Interviewer: The target is a galectin, a sugar-binding protein, from the parasitic worm Haemonchus, and the binder is a nanobody.

The target sequence, possibly a single domain, is: MFGGATSSSVEAFNVTTPNEVIVPDFNNGRRLRVVVVPLTTGDRFEINLRTHSETAMHFNPRFDEDTVVFNSTSGGDWQNEERVQMPFHRERVYTIEFVGQYGKIQTLINGVIFHDFNERLPSHEIRAIAMDGAVHIHSVIYV

The starting nanobody is: EVQLVESGGGLVQAGGSLRLSCVASGITIGDVNMAWYRQPPGNERDWVATIYKKKTYYADSVKGRFTVSRDNAKNTLYLQMNSLEPEDTATYYCWDSKNKIWGQGTLVTVSS

Predicted structure:
Amino acid sequence: MFGGATSSSVEAFNVTTPNEVIVPDFNNGRRLRVVVVPLTTGDRFEINLRTHSETAMHFNPRFDEDTVVFNSTSGGDWQNEERVQMPFHRERVYTIEFVGQYGKIQTLINGVIFHDFNERLPSHEIRAIAMDGAVHIHSVIYV
Amino acid sequence: EVQLVESGGGLVQAGGSLRLSCVASGITIGDVNMAWYRQPPGNERDWVATIYKKKTYYADSVKGRFTVSRDNAKNTLYLQMNSLEPEDTATYYCWDSKNKIWGQGTLVTVSS
């Protein structure tokens, strides 16, 4: 007889902000894919990869600073910022992917590596993706 | 390709000043979101300041004491550091946030 393995998956469409989508397991090689359209107004949006009590990775495009800020929390306090120049234009569609890779979380934009964020909290403790700000979230898929 | 070379670090007494320079090649520094970071001994790199076009931004810990600027004719980024404190002791790095290139760093030591 065949013993099968099942994988957990997430699929949500037209997610209102602010919102949080449960990610049952975040592990190496799988992709958290978010399709977004930055809005015409508003300064910033954020996507946070959350543990039960902390932000494991904060992804914060800031139009007012022409920068994407990456960070994390420890004891509820923000830690060191990692900054990369803004790649987004307003009202354009982007596919953003977050991929766990032994010791880091890799962010891709439209299939191209954008930033490698070294783990500060164990990425396997990530349980949710929280989204807020000046962005339309078309879909969240965990593949 | 893109190369960033920092200079101007050294030993300075608390309350003193230093100006760091970062000479760029392979880019036009005025077209790029440029930043300064620092790495205190035994710690991770911390963002210090950013300049893009005519806008500047600073970490709270350095606001009012440090000034980031650039000279487009010399393709050089600067960090003017005033009222230095022992906590400012670190290796300072120039960062090209568009091409994701680090300089090699310049050490600043602030003694009491």

What is the site like?

Designer: It spans strands and loops of the target: D64 to T67, N80 to Q85, and F114 and H115. Several acidic side chains share it with the positive R83 and the nonpolar V84. Every structure and binding effect discussed here is a computed prediction, and none is measured.

Interviewer: Each round builds on the current lead, the best design so far. What happens with the binder swap Y52T?

Designer: Y52, in the CDR2 loop, rests against target D66. The swap is predicted to weaken binding, so it is dropped. Threonine only grazes target E65, and binder N33 loses its hydrogen bond to target T67. In this design, the ring may help seat the neighbouring contacts.

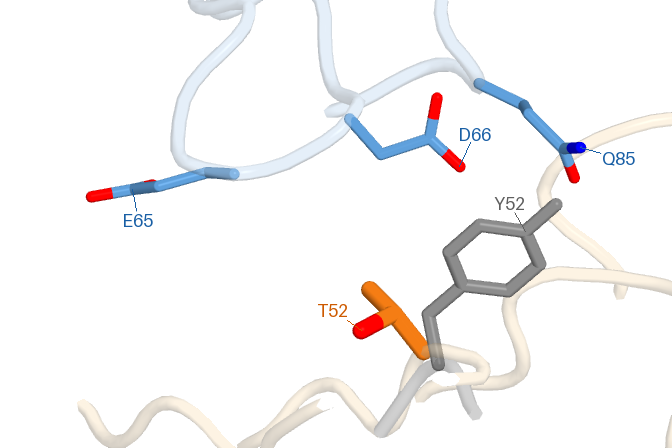
Y52T is shown with the old side chain in gray, the new one in orange, and target E65, D66 and Q85 in blue. Dashes in these pictures mark polar contacts in a single prediction; a bond that most other predictions lack is treated as absent in the text.

Interviewer: What about V32L, in CDR1?

Designer: V32 makes only glancing contact with target Q85. Predicted affinity is much lower with leucine, and valine stays. No reliable bound arrangement emerges. So faint a contact doesn't explain this, though a larger side chain might distort the loop.

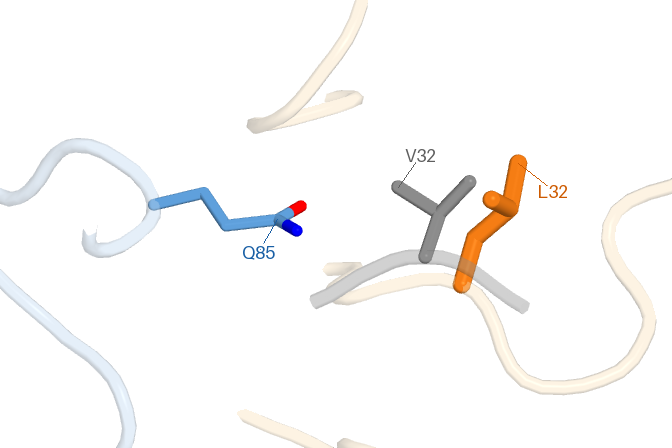
V32L appears beside target Q85.

Interviewer: And S97I, in CDR3?

Designer: S97 lies against target V84 and Q85, and hydrogen-bonds to the backbone of Q85 through both its backbone and its side chain. Isoleucine is expected to hurt badly and is not kept. The binder has no dependable placement. Isoleucine branches right beside the backbone, which may crowd that close pairing of the chains.

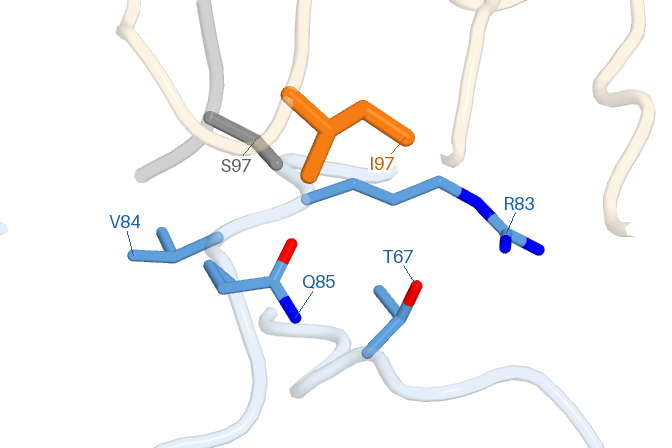
S97I is drawn with target T67, R83, V84 and Q85.

Interviewer: How do N33F, K55Y and K100R fare together?

Designer: N33 hydrogen-bonds to target D66, T67 and Q85, while K55 in CDR2 brushes target D64. K100 in CDR3 leans on target V84 and bonds to the backbone of target F114. The predicted effect is strongly negative, so all are discarded. The complex is too uncertain to read. Losing the polar bonds of N33 is a plausible cause, but no swap is isolated.

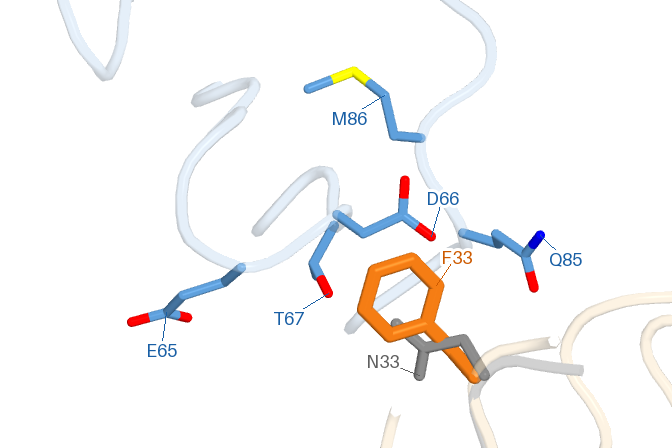
N33F, laid onto the earlier design's pose, is shown with target E65, D66, T67, Q85 and M86.

Interviewer: What does S97L do?

Designer: It replaces the same serine that sits against target V84 and Q85. This swap is predicted to strengthen binding and gives a new lead. Leucine keeps the backbone pairing with Q85 and extends its packing to target R83. Binder Y37 gains a bond to the backbone of target E81, although N33 loses some contact with Q85 and K100 leaves V84. Leucine branches one carbon farther out than isoleucine, so it probably adds nonpolar surface without crowding the backbone.

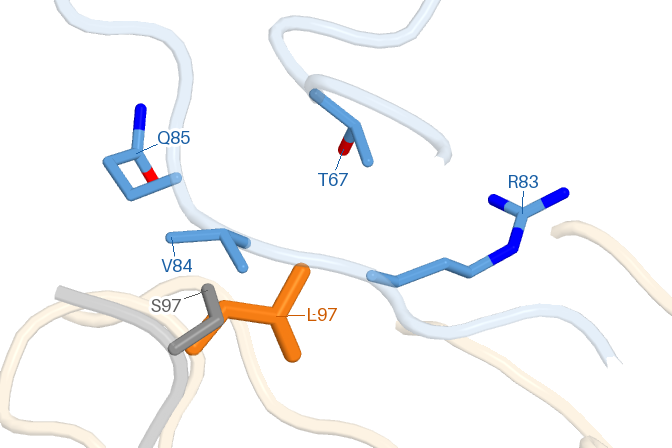
S97L is shown among target T67, R83, V84 and Q85.

Interviewer: With L97 in place, what about W95Q?

Designer: W95, in CDR3, hydrogen-bonds to the backbone of target R83. Predicted affinity is far lower, so tryptophan remains. Glutamine finds no lasting contact, L97 loses its hold on target Q85, and Y37 loses its bond to target E81. The rigid ring likely both positions its own bond and supports its neighbours.

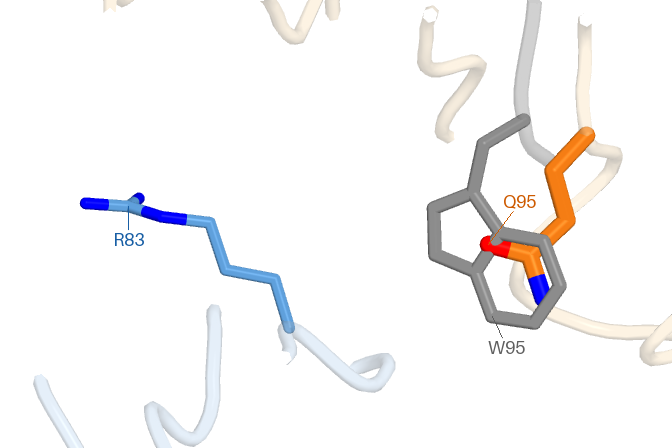
W95Q is pictured next to target R83.

Interviewer: And Y57F, which removes a hydroxyl?

Designer: Y57, in CDR2, bonds to the backbone of target D64 and lies against target E65. Predicted affinity is about the same, and the current lead stands. Phenylalanine keeps the packing without the bond, suggesting that the hydroxyl adds little.

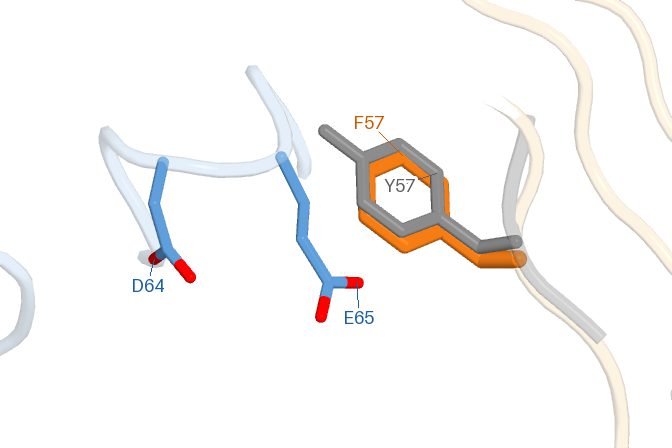
Y57F is drawn with target D64 and E65.

Interviewer: What comes of L97E with K100R?

Designer: L97 covers target R83 to Q85, and K100 bonds to the backbone of target F114. The pair is predicted to weaken binding greatly and is set aside. There is no trustworthy complex to inspect. Even with R83 nearby, burying a charge where leucine fits may be costly, though the swaps aren't separated here.

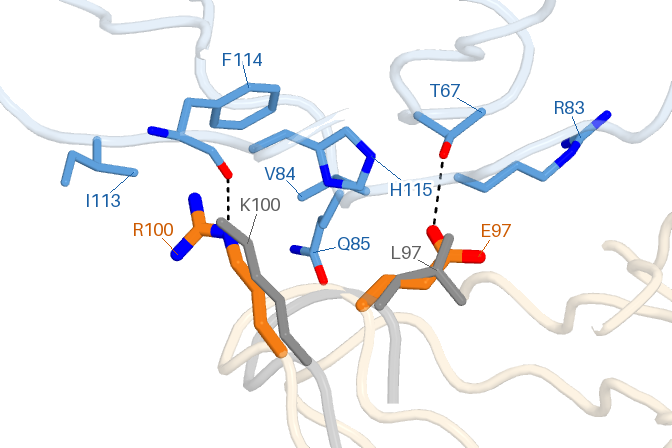
L97E and K100R appear with target residues including R83, V84, Q85 and F114.

Interviewer: What if K55G, Y57F and K100R are combined?

Designer: K55 skims target D64, Y57 contacts target D64 and E65, and K100 bonds to target F114. The combination is expected to hurt severely, and none of it carries forward. The binder's position becomes uncertain. Since Y57F alone is neutral, one possibility is that glycine loosens CDR2, but the contacts don't settle it.

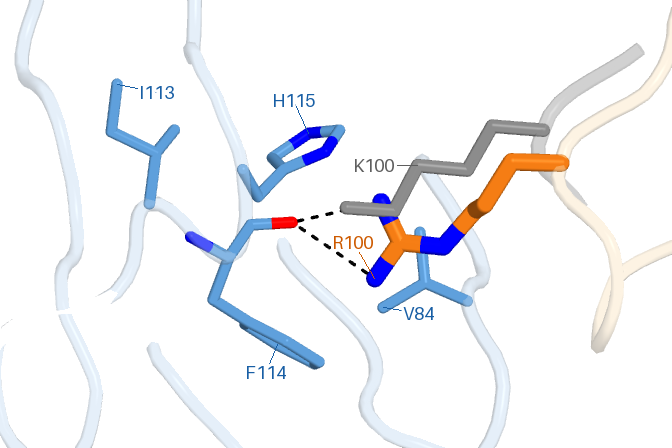
K100R is shown with target V84, I113, F114 and H115.

Interviewer: How about Y52K?

Designer: In the current lead, Y52 both presses on target D66 and hydrogen-bonds to it. The predicted effect is strongly negative, so tyrosine stays. No convincing bound structure results. Lysine might seem suited to an acidic patch, but its flexible, charged chain may be hard to accommodate here.

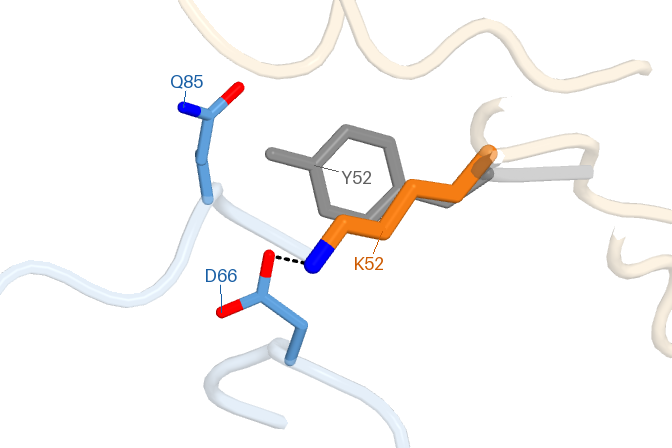
Y52K is pictured with target D66 and Q85.

Interviewer: And N33I on its own?

Designer: N33, in CDR1, bonds to the backbone of target D66 and to target T67 and Q85. Predicted affinity is much lower, and asparagine is retained. The variant cannot be placed reliably. Isoleucine's side chain makes no hydrogen bonds, so it probably leaves those polar target groups without a partner.

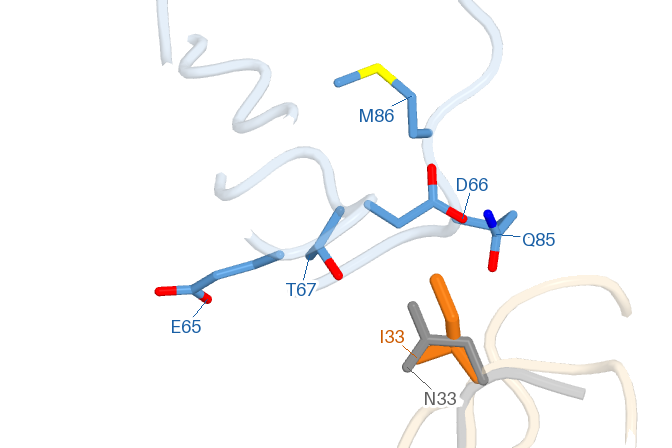
N33I, overlaid on the earlier design's pose, appears with target E65, D66, T67, Q85 and M86.

Interviewer: What about a round with Y57F, K98Q and K100R?

Designer: Y57 contacts target D64 and E65, K98 in CDR3 rests on target Q85, and K100 bonds to target F114. Predicted binding is essentially unchanged, so the current lead stays. F57 and Q98 keep the packing, R100 keeps the bond and reaches target V84, and N33 gains a bond to the backbone of target E65. Arginine is evidently tolerated here, which casts more suspicion on L97E and K55G in the earlier combinations.

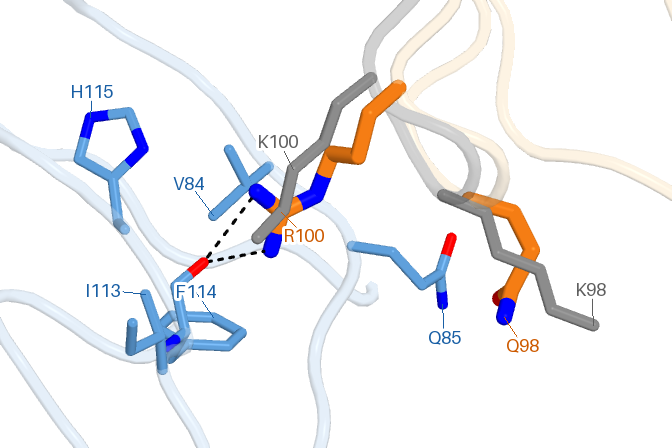
K100R and K98Q are drawn with target V84, Q85, I113, F114 and H115.

Interviewer: And Y52T, Y57F and K98Q?

Designer: Y52 engages target D66, Y57 target D64 and E65, and K98 target Q85. Together the swaps are expected to help, and all three enter the current lead. T52 only brushes E65 and D66, while F57 and Q98 keep their packing. N33 gains a bond to D66 and loses the one to target T67. The contacts don't clearly explain the gain. Y52T alone is unfavorable in the starting design, so its effect seems to depend on the residues around it.

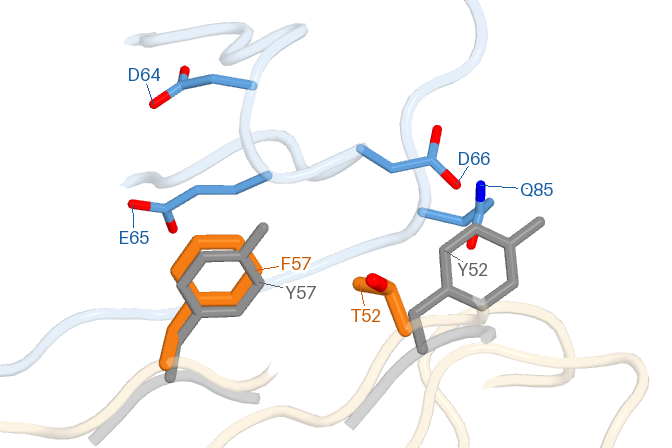
Y57F and Y52T are shown with target D64, E65, D66 and Q85.

Interviewer: From there, what do D31N, T52Y and L97T do?

Designer: D31, in CDR1, has no stable target contact, and T52 has very little. L97 now nestles against target T67, R83, V84 and Q85. The set is predicted to weaken binding sharply and is dropped. No bound arrangement is credible. Threonine branches beside the backbone as isoleucine does, making L97T a suspect, though not an isolated one.

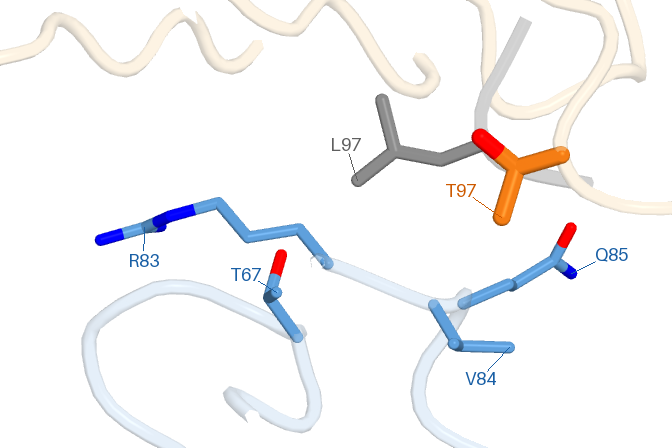
L97T appears among target T67, R83, V84 and Q85.

Interviewer: What about F57H with L97Y?

Designer: F57 lies on target E65, and L97 fills that same patch while pairing with the backbone of target Q85. Predicted affinity is far lower, so neither swap is kept. The new contacts can't be read with confidence. Tyrosine may be too bulky for leucine's space, and histidine could also contribute.

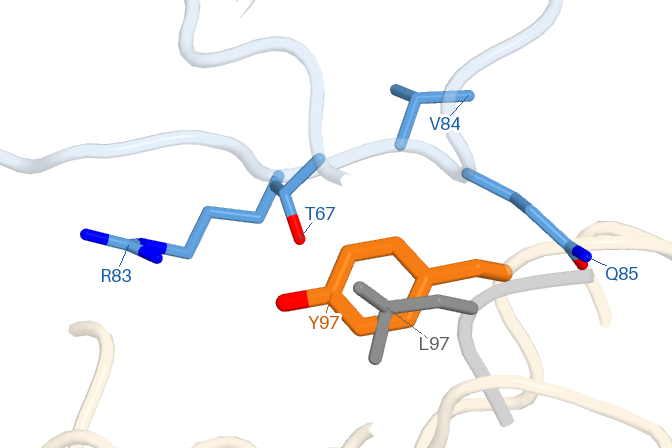
L97Y is drawn with target T67, R83, V84 and Q85.

Interviewer: And the reversal Q98K?

Designer: Q98 sits against target Q85. The predicted effect is about neutral, and glutamine stays. Lysine makes the same contact, so charge at this position probably matters little.

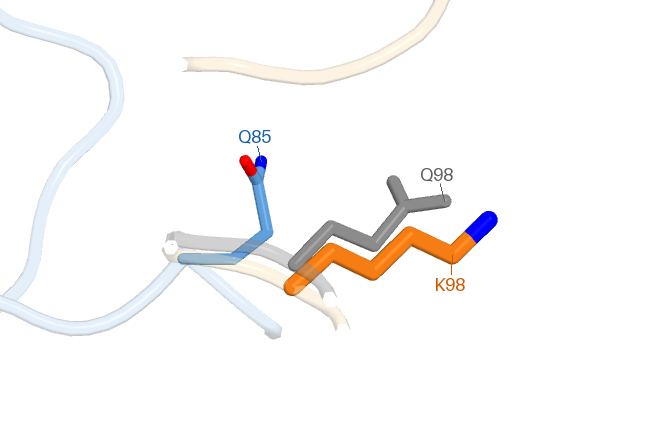
Q98K is pictured beside target Q85.

Interviewer: What happens with T50E and K100R?

Designer: T50, in CDR2, scarcely reaches target R83, and K100 bonds to the backbone of target F114. Predicted affinity is higher, and both swaps join the current lead. E50 forms a salt bridge with R83 and a hydrogen bond to target T67, though it sits near the like charge of target E65. R100 keeps the backbone bond and adds packing on target V84. The salt bridge plausibly outweighs the repulsion, but neither swap can take the credit alone.

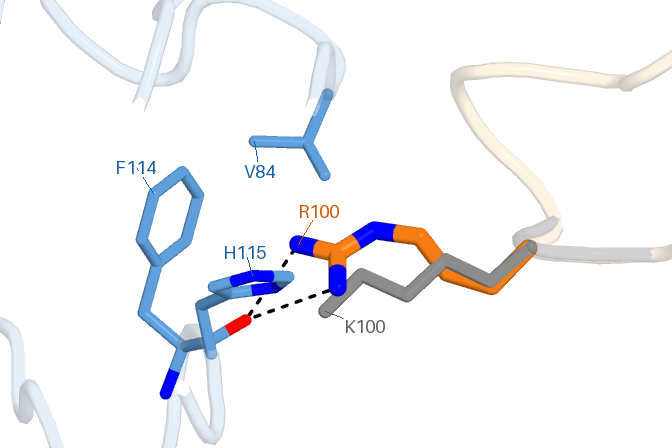
K100R is shown with target V84, F114 and H115.

Interviewer: And E50Y with R100Y?

Designer: E50 links to target R83 and T67, and R100 to target V84 and F114. The tyrosines are expected to hurt greatly and are discarded. The binder has no well-defined position. Bulky neutral rings would forfeit the salt bridge and may fit poorly, though their separate effects are unknown.

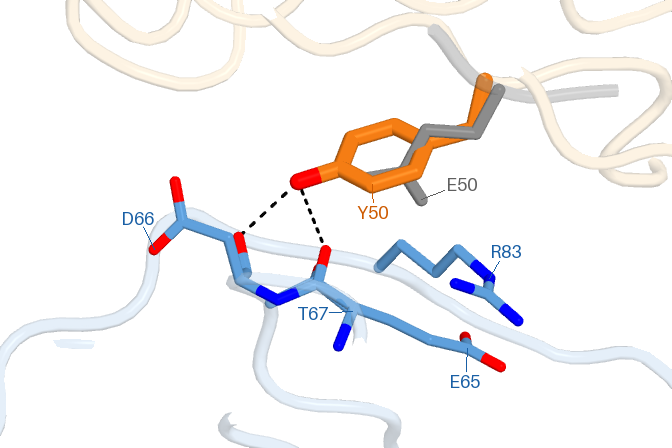
E50Y appears with target E65, D66, T67 and R83.

Interviewer: Which design is best overall?

Designer: The one carrying T50E, Y52T, Y57F, S97L, K98Q and K100R. Its predicted affinity is far higher than that of the starting nanobody, and its interface is modelled with confidence.

Its sequence is: EVQLVESGGGLVQAGGSLRLSCVASGITIGDVNMAWYRQPPGNERDWVAEITKKKTFYADSVKGRFTVSRDNAKNTLYLQMNSLEPEDTATYYCWDLQNRIWGQGTLVTVSS

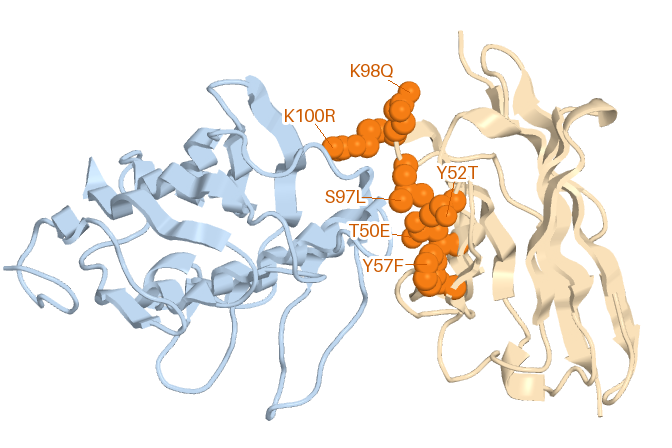
The whole final complex shows the target in pale blue and the binder in pale orange, with side chains that differ from the start as orange spheres.

Interviewer: So what does this target want from a binder?

Designer: The predictions favor a binder that hydrogen-bonds along the target backbone from E81 to Q85 and covers the side chains there. Binder L97 is central, pairing with that backbone while supplying a nonpolar side chain that branches away from its own. W95 and the framework residue Y37 add bonds to the same stretch, and framework W47 rests on it, although neither framework position is varied.

Around that core, they favor a small polar asparagine at binder position 33, facing target D66 and Q85. They also favor, as a pair, glutamate at 50 facing target R83 and arginine at 100 reaching target V84 and F114. Binder position 57 accepts phenylalanine or tyrosine, 98 accepts glutamine or lysine, and threonine at 52 depends on context.

They argue against isoleucine at binder position 33 or 97, leucine at 32, lysine at 52 and glutamine at 95. With less certainty, because the swaps come in groups, they also disfavor threonine, glutamate or tyrosine at 97, glycine at 55, and aromatic rings at 33, 50 and 100.